Researcher: How does an antibody cover a helical surface where greasy side chains lie among acidic ones, without burying a charge that has no partner? That is the problem posed by this three-helix bundle dimerization domain-containing protein from Microbacterium.

The target sequence is: MSATNPHDEYEALLYATERLLRRFPDVAEEAILQLIAGEVATFDHAKFRDYVPVLVEGRVRRQLQRTARGTAADTLLAS

The starting antibody Fv is: VH: QVQLVQSGAEVKKPGSSVKVSCKASGYNITLYPIHWVRQAPGQGLEWMGWISFSNGNTQYNEKFKGRVTITADKSTSTAYMELSSLRSEDTAVYYCARGRFALEYWGQGTTVTVSS VL: DIQMTQSPSSLSASVGDRVTITCKASQNIDIFLAWYQQKPGKAPKSLISSASSLRSGVPSRFSGSGSGTDFTLTISSLQPEDFATYFCQQYRTRPPTFGQGTKVEIK

Co-folded model of the target and the binder:
Amino acid sequence: MSATNPHDEYEALLYATERLLRRFPDVAEEAILQLIAGEVATFDHAKFRDYVPVLVEGRVRRQLQRTARGTAADTLLAS
Amino acid sequence: QVQLVQSGAEVKKPGSSVKVSCKASGYNITLYPIHWVRQAPGQGLEWMGWISFSNGNTQYNEKFKGRVTITADKSTSTAYMELSSLRSEDTAVYYCARGRFALEYWGQGTTVTVSS
Amino acid sequence: DIQMTQSPSSLSASVGDRVTITCKASQNIDIFLAWYQQKPGKAPKSLISSASSLRSGVPSRFSGSGSGTDFTLTISSLQPEDFATYFCQQYRTRPPTFGQGTKVEIK
């Protein structure tokens, strides 16, 4: 497979970011951007980059979903 | 507090080079690239390129035909923009800015004057 | 490159007026548009990203709207501190490109 050209990865990350912002409107934009930046950094040395945006989006989405579930669980334990 | 502090004004002759510094503080610099944007007198804003502190990766606006070099020193939290083969039309204010997509924080600007 | 065209190039208005500035992209940029304010001798200041998302600390009299190619910045009640030049910027596609600016003068 050919390497993703930089404009394709940039645009893919831009759209992935927008999807996450829309899906989690109660989470601060800066928090989502920090999570995305952190996950992108884990791929800084990857030679095969075609799936970086998909993997980043999936990892951040699951982190945000777990935080939402953890908050609900914490509320139940406190009661 | 996010801060971007740039080096001071420069007066240069045509054909020389200028190197502008931008010291970043108040955030984890490995999470956000630094962009360089310039503004000539009476003109709009023009994106020059960016650098990641985490791995040194850069991208440049092809308009500058390889005259621009952007570097970073993670140990001093400082990014640099060097513009070579200066011409009078390179007279401008040069800004650094932080952002992954939109440019959220800006340095104070560095005036570079190129005159004979 | 994507061309960004602002209208008007300049305007004069009174304190309390509603001011509207438009920005048109030469290609579809979806919502990936930012607005900046620049006062004389100062760096640009970010006001809005994603066409309509107001940056923290920016007064609520500023708002943005639009998608695709046509975008609007509105100041609902102009204040003396709003004298400045305003720029739009697309960031859907690199290189990011800016509008030529709209100078807002207070009568």

Modeller: Every structure and effect here comes from a prediction, and real binding may differ. Numbering is sequential along each chain. H: and L: mark the antibody's heavy and light chains, and unprefixed residues belong to the target. At the start, H:F101 lies against Y10, L13, L14 and T17, while L:F32 covers L14, Y15 and E18.

Researcher: Does L:R94->F, in CDR-L3, give better predicted affinity than the starting design has?

Modeller: Yes, better predicted affinity. The arginine rests against Y10, whereas the phenylalanine reaches both Y10 and H7. A flat ring plausibly suits these aromatic neighbours in this setting. This variant becomes the working design.

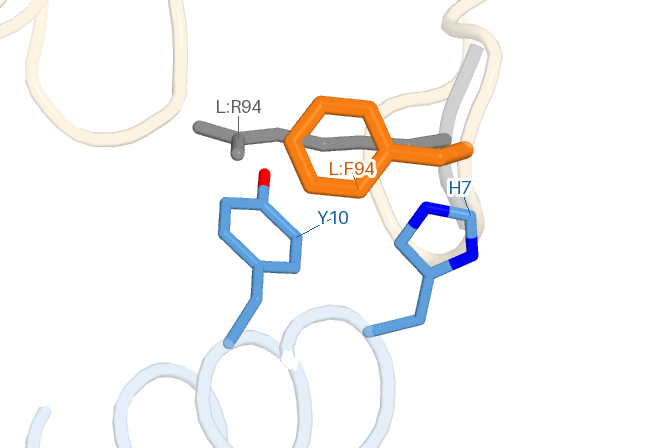
L:R94->F beside H7 and Y10, with the old side chain gray, the new one orange and target residues blue. Only one of the repeated predictions is pictured each time, with dashes for its possible hydrogen bonds; the text follows the consensus of the predictions, so the two can differ.

Researcher: What do H:L31->D in CDR-H1, H:W50->L in CDR-H2 and L:S50->G in CDR-L2 do to affinity?

Modeller: They lower it sharply in the prediction, so none is kept. The aspartate retains leucine's contact with A37 and adds a hydrogen bond to Q34. Neither residue at H:50 has a steady target contact, and L:S50 only grazes E18 before glycine removes that touch. These contacts do not explain the drop, though losing the bulky tryptophan might unsettle nearby loops.

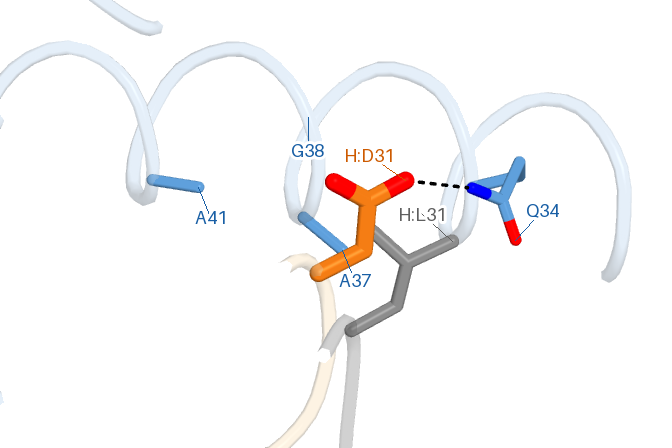
H:L31->D with Q34, A37, G38 and A41.

Researcher: Does the variant with H:R100->L in CDR-H3 and L:T93->S in CDR-L3 improve binding?

Modeller: Yes, an improvement is predicted, and both changes join the working design. The arginine meets only A37, while leucine lies against L33 as well. Serine brushes H7, where threonine has no steady contact. A nonpolar side chain on a nonpolar patch is the likelier explanation, but the two changes are not separated.

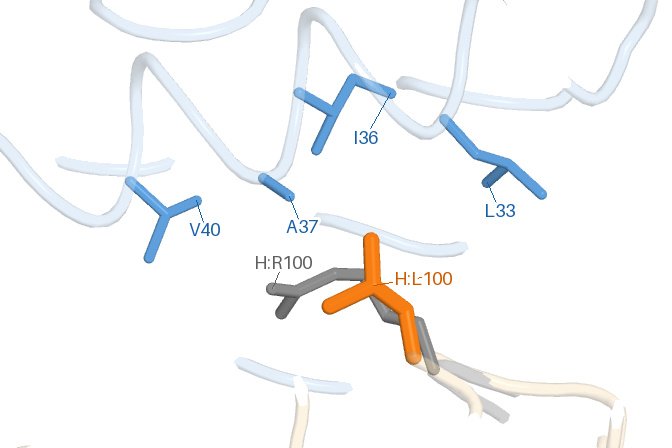
H:R100->L with L33, I36, A37 and V40.

Researcher: Does H:L31->Q give better affinity than the working design has?

Modeller: No, predicted affinity is about equal. Glutamine keeps the A37 contact and extends to G38, while H:S54 settles against D44 and H:L100 against I36. The extra contacts bring no clear benefit, and the leucine stays.

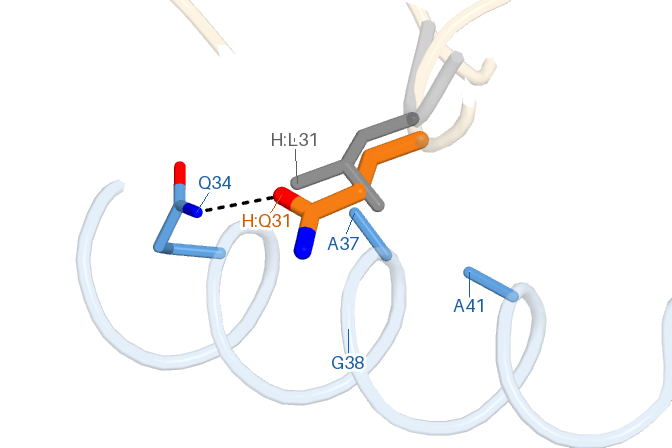
H:L31->Q with Q34, A37, G38 and A41.

Researcher: What does L:F32->V, in CDR-L1, do to affinity?

Modeller: It lowers modelled affinity greatly. Valine still touches L14 and Y15 but no longer reaches E18. L:I31 also loses E18, and L:S50 and L:S53 lose E29. New contacts from H:F101 to T17 and L:S50 to E18 do not compensate. The broad ring probably seats the light chain on this helix, and it is retained.

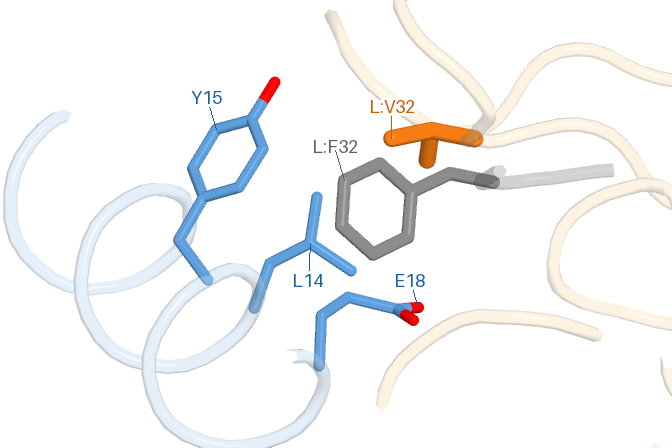
L:F32->V with L14, Y15 and E18.

Researcher: Does combining H:S54->R in CDR-H2 with H:L100->D and L:S50->A improve binding?

Modeller: No, the prediction is a large regression, and the variant is dropped. Beforehand, H:S54 grazes D44, H:L100 covers L33 and A37, and L:S50 hydrogen-bonds to E29. Afterwards the antibody cannot be placed reliably. A carboxylate on the nonpolar patch is a reasonable suspect, as is the loss of serine's hydroxyl.

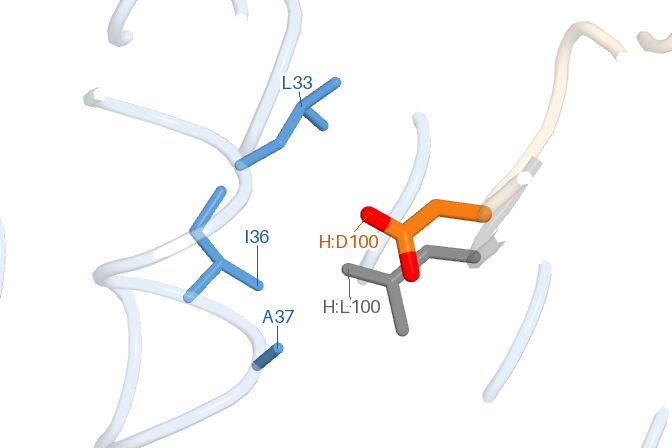
H:L100->D with L33, I36 and A37.

Researcher: Do H:L31->Q, H:S52->R in CDR-H2 and L:S53->Y in CDR-L2 together give better affinity?

Modeller: Yes, better computed affinity, and all three enter the working design. H:R52 forms a salt bridge with D44, where serine has no steady contact. L:Y53 keeps the E29 contact and adds L21. H:Q31 adds G38 to A37 and hydrogen-bonds to Q34, as does the neighbouring H:Y32. Since glutamine alone makes little difference, the gain probably needs the charge pair, the larger ring or both.

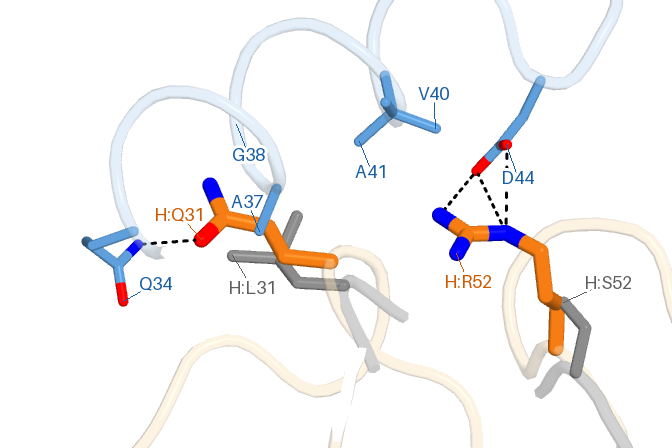
H:L31->Q and H:S52->R with Q34, A37, G38, V40, A41 and D44.

Researcher: What do H:N55->D in CDR-H2, L:D30->A in CDR-L1 and L:S56->M in CDR-L2 do to affinity?

Modeller: They lower predicted affinity steeply and are discarded. In the working design, H:N55 hydrogen-bonds to the backbone of D44, L:D30 lies against Y15 and hydrogen-bonds to it, and L:S56 skims E30. The variant has no dependable binding geometry. Aspartate may be repelled by D44, and alanine cannot make the bond to Y15, but their separate costs are unknown.

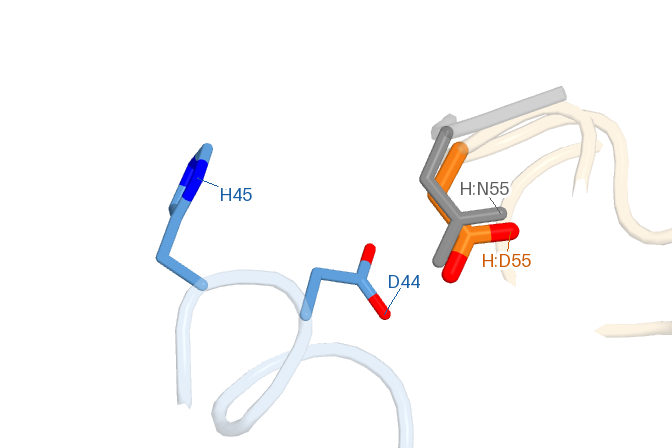
H:N55->D with D44 and H45.

Researcher: Does the variant with H:F101->D, in CDR-H3, and L:Y53->Q improve binding?

Modeller: No, it is a severe predicted regression, so both rings stay. H:F101 sits among Y10, L13, L14 and L33, and L:Y53 against L21 and E29. With both replaced, no trustworthy arrangement emerges. Burying an acid among those leucines is probably costly, although the tyrosine's loss may contribute.

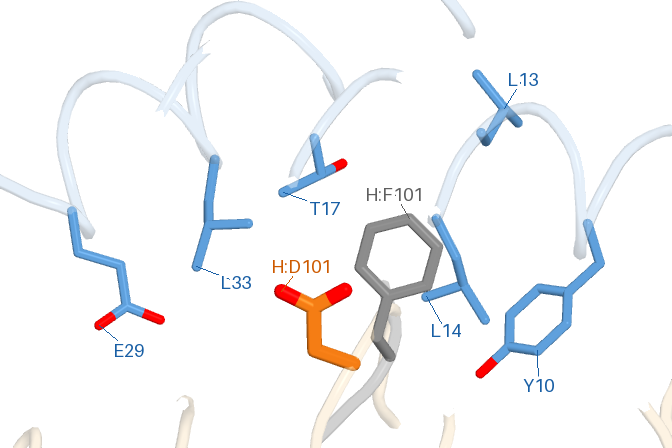
H:F101->D with Y10, L13, L14, T17, E29 and L33.

Researcher: Does L:S93->I give better affinity than the working design has?

Modeller: No, modelled affinity is about the same. Serine only brushes E11, isoleucine finds no steady partner, and L:R92 no longer lies against Y15. The position seems too peripheral to use a larger nonpolar group, so serine remains.

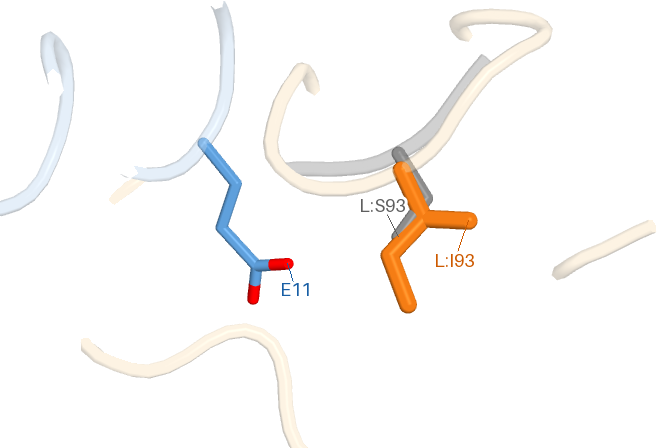
L:S93->I with E11.

Researcher: What do H:S54->N and the reversal L:F94->R do to affinity?

Modeller: Nothing meaningful; predicted affinity holds steady, and neither is adopted. Asparagine touches and hydrogen-bonds to D44 just as serine does, suggesting that either small polar residue serves. Arginine keeps Y10 but gives up H7, while H:N55 gains contact with D44 and L:R92 with E11.

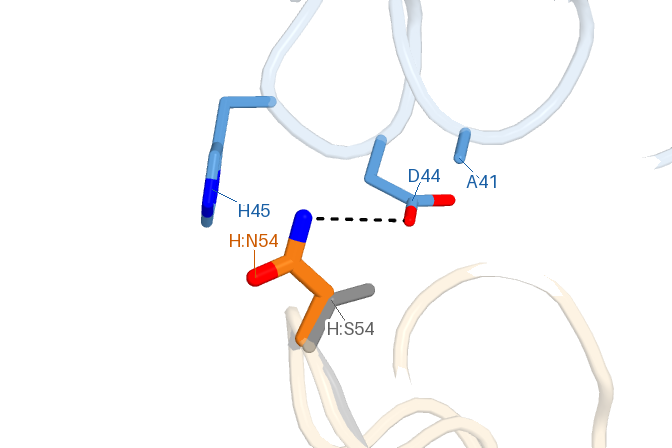
H:S54->N with A41, D44 and H45.

Researcher: Does the variant with H:S54->N, H:L100->I and H:F101->Y improve binding?

Modeller: No, computed binding is neither better nor worse, and the working design stands. Asparagine again preserves the D44 contacts, and isoleucine covers L33, I36 and A37 as leucine does. Tyrosine stays against Y10, L14 and L33, adding hydrogen bonds to T17 and the backbone of L13. Those bonds may merely repay the cost of removing its hydroxyl from water.

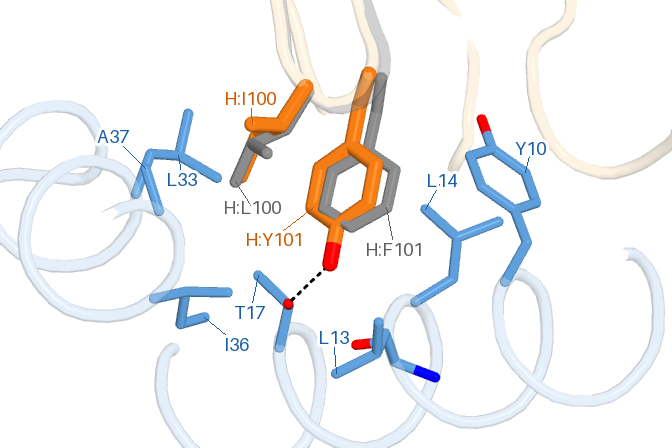
H:F101->Y and H:L100->I with Y10, L13, L14, T17, L33, I36 and A37.

Researcher: Does H:E104->H, in CDR-H3, give better affinity?

Modeller: No, expected affinity is about equal, so glutamate stays. It grazes L33, and histidine grazes both L33 and E29. Elsewhere, H:W50 loses contact with Y10 and L:R55 fits less closely against E30. Removing an acid near E29 sounds useful, but this position may engage too lightly to matter.

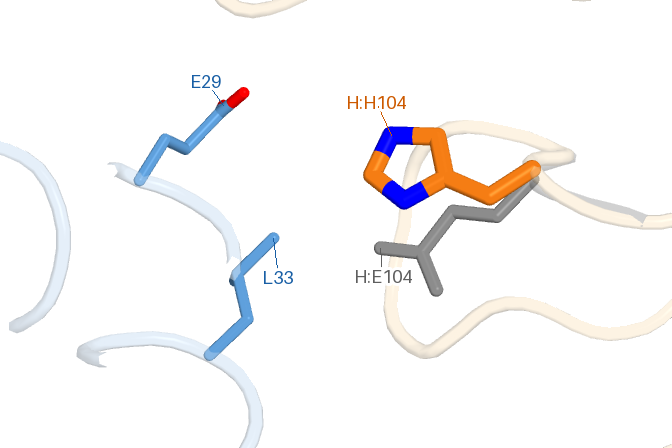
H:E104->H with E29 and L33.

Researcher: What does H:F101->W do to affinity?

Modeller: Predicted affinity holds steady, and phenylalanine is kept. Tryptophan retains Y10, L13 and L14, loses L33 and gains a hydrogen bond to T17. Taken with the tyrosine variant, this suggests that the pocket accepts different aromatic rings without rewarding extra size or polarity.

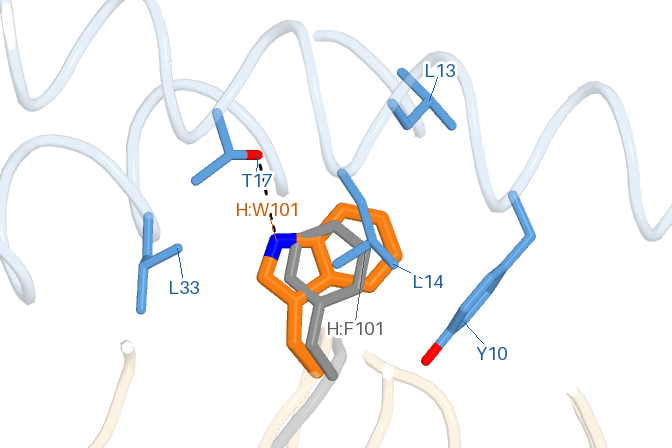
H:F101->W with Y10, L13, L14, T17 and L33.

Researcher: Does combining the framework change L:S49->G with L:Y53->H and L:R55->Q in CDR-L2 improve binding?

Modeller: No, it is predicted to be neither better nor worse, and it is not carried forward. Glycine gives up serine's hydrogen bond to E29, and histidine keeps tyrosine's contacts with L21 and E29. Glutamine trades the E30 salt bridge for a hydrogen bond to E29, while H:Y105 gains one to E30. This acidic edge apparently accepts alternative polar partners.

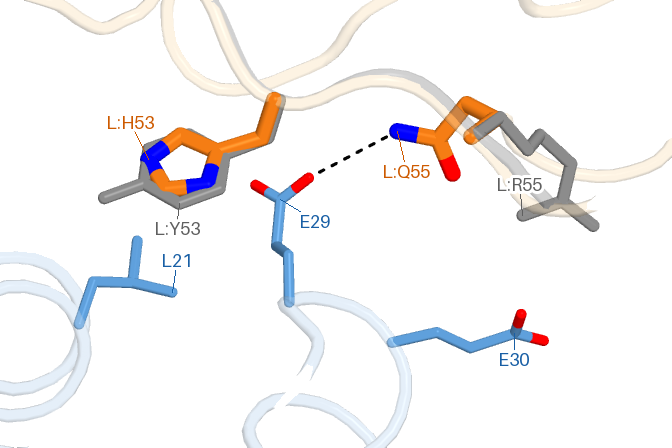
L:Y53->H and L:R55->Q with L21, E29 and E30.

Researcher: Do H:L100->W and L:R92->H, the latter in CDR-L3, give better affinity?

Modeller: No, about equal in the model, so neither is kept. Tryptophan holds A37 but exchanges L33 and I36 for V40. Histidine preserves the contact and hydrogen bond with Y15 but loses the E11 salt bridge. H:N55 and L:D30 lose their hydrogen bonds, and like charges approach: H:R52 near R49, and L:D30 near E18. The contacts leave it unclear why this costs so little.

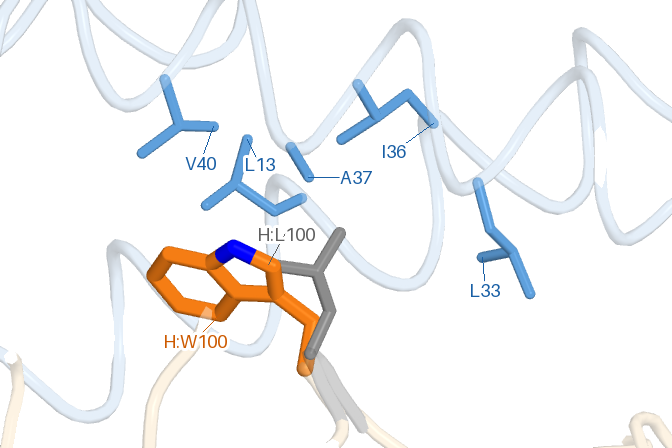
H:L100->W with L13, L33, I36, A37 and V40.

Researcher: What does L:F94->R do to affinity by itself?

Modeller: Nothing meaningful in the prediction, and phenylalanine remains. Arginine leaves H7 and Y10 and forms a salt bridge with D8, which may offset the lost ring contacts. The earlier advantage of phenylalanine therefore seems to depend on the rest of the interface.

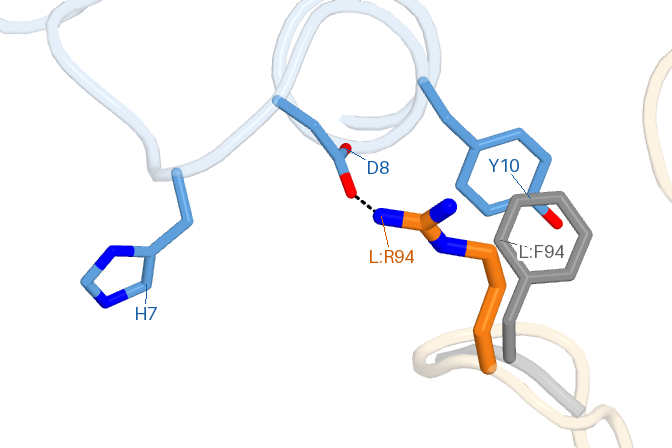
L:F94->R with H7, D8 and Y10.

Researcher: Does the variant with H:R52->N and H:Q59->Y, both in CDR-H2, plus L:F32->V improve binding?

Modeller: No, a large regression is predicted, and it is set aside. Asparagine reduces the D44 salt bridge to a hydrogen bond, and tyrosine loses glutamine's faint touch on P6. Valine keeps only L14, abandoning Y15 and E18, while H:Q31 and H:Y32 lose Q34. Valine is a likely contributor, given its earlier effect alone, but the other changes may add to the cost.

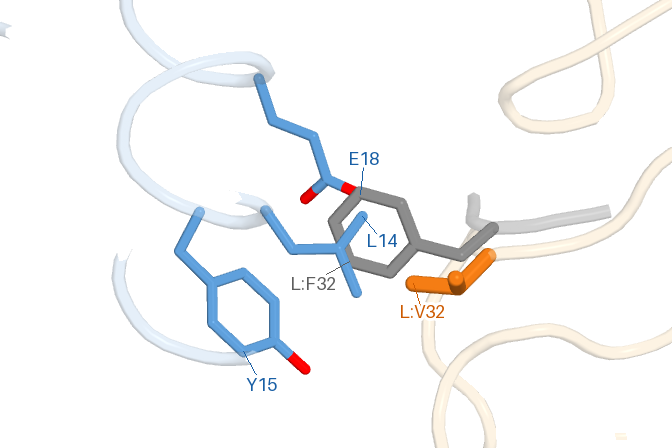
L:F32->V with L14, Y15 and E18.

Researcher: Which design comes out best overall?

Modeller: The working design, carrying H:L31->Q, H:S52->R, H:R100->L, L:S53->Y, L:T93->S and L:R94->F. It is predicted to bind far better than the start, and its interface is modelled with confidence.

Its sequence is: VH: QVQLVQSGAEVKKPGSSVKVSCKASGYNITQYPIHWVRQAPGQGLEWMGWIRFSNGNTQYNEKFKGRVTITADKSTSTAYMELSSLRSEDTAVYYCARGLFALEYWGQGTTVTVSS VL: DIQMTQSPSSLSASVGDRVTITCKASQNIDIFLAWYQQKPGKAPKSLISSASYLRSGVPSRFSGSGSGTDFTLTISSLQPEDFATYFCQQYRSFPPTFGQGTKVEIK

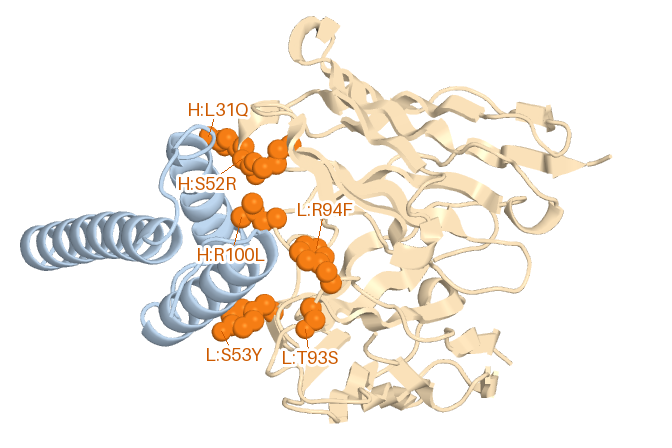
The whole final complex, with the target pale blue, the binder pale orange and side chains that differ from the start as orange spheres.

Researcher: So what does this target want from a binder?

Modeller: The predictions favor an aromatic and nonpolar centre. That means a broad ring at L:32 across L14, Y15 and E18, an aromatic at H:101 among Y10, L13, L14 and L33, and a hydrophobic side chain at H:100 near A37. Rings also fit at L:53 beside L21 and at L:94 beside H7 and Y10, although arginine can serve at L:94.

Around that centre, they favor polar partners: arginine at H:52 and neutral hydrogen-bonding residues at H:54 and H:55 for D44, H:Q31 and H:Y32 for Q34, and L:D30 for Y15. The salt bridges to E11 and E30 appear replaceable. The clearest thing to avoid is shrinking L:F32 to valine. Aspartate at H:31, H:55, H:100 or H:101 also looks risky, though each appears only alongside other changes.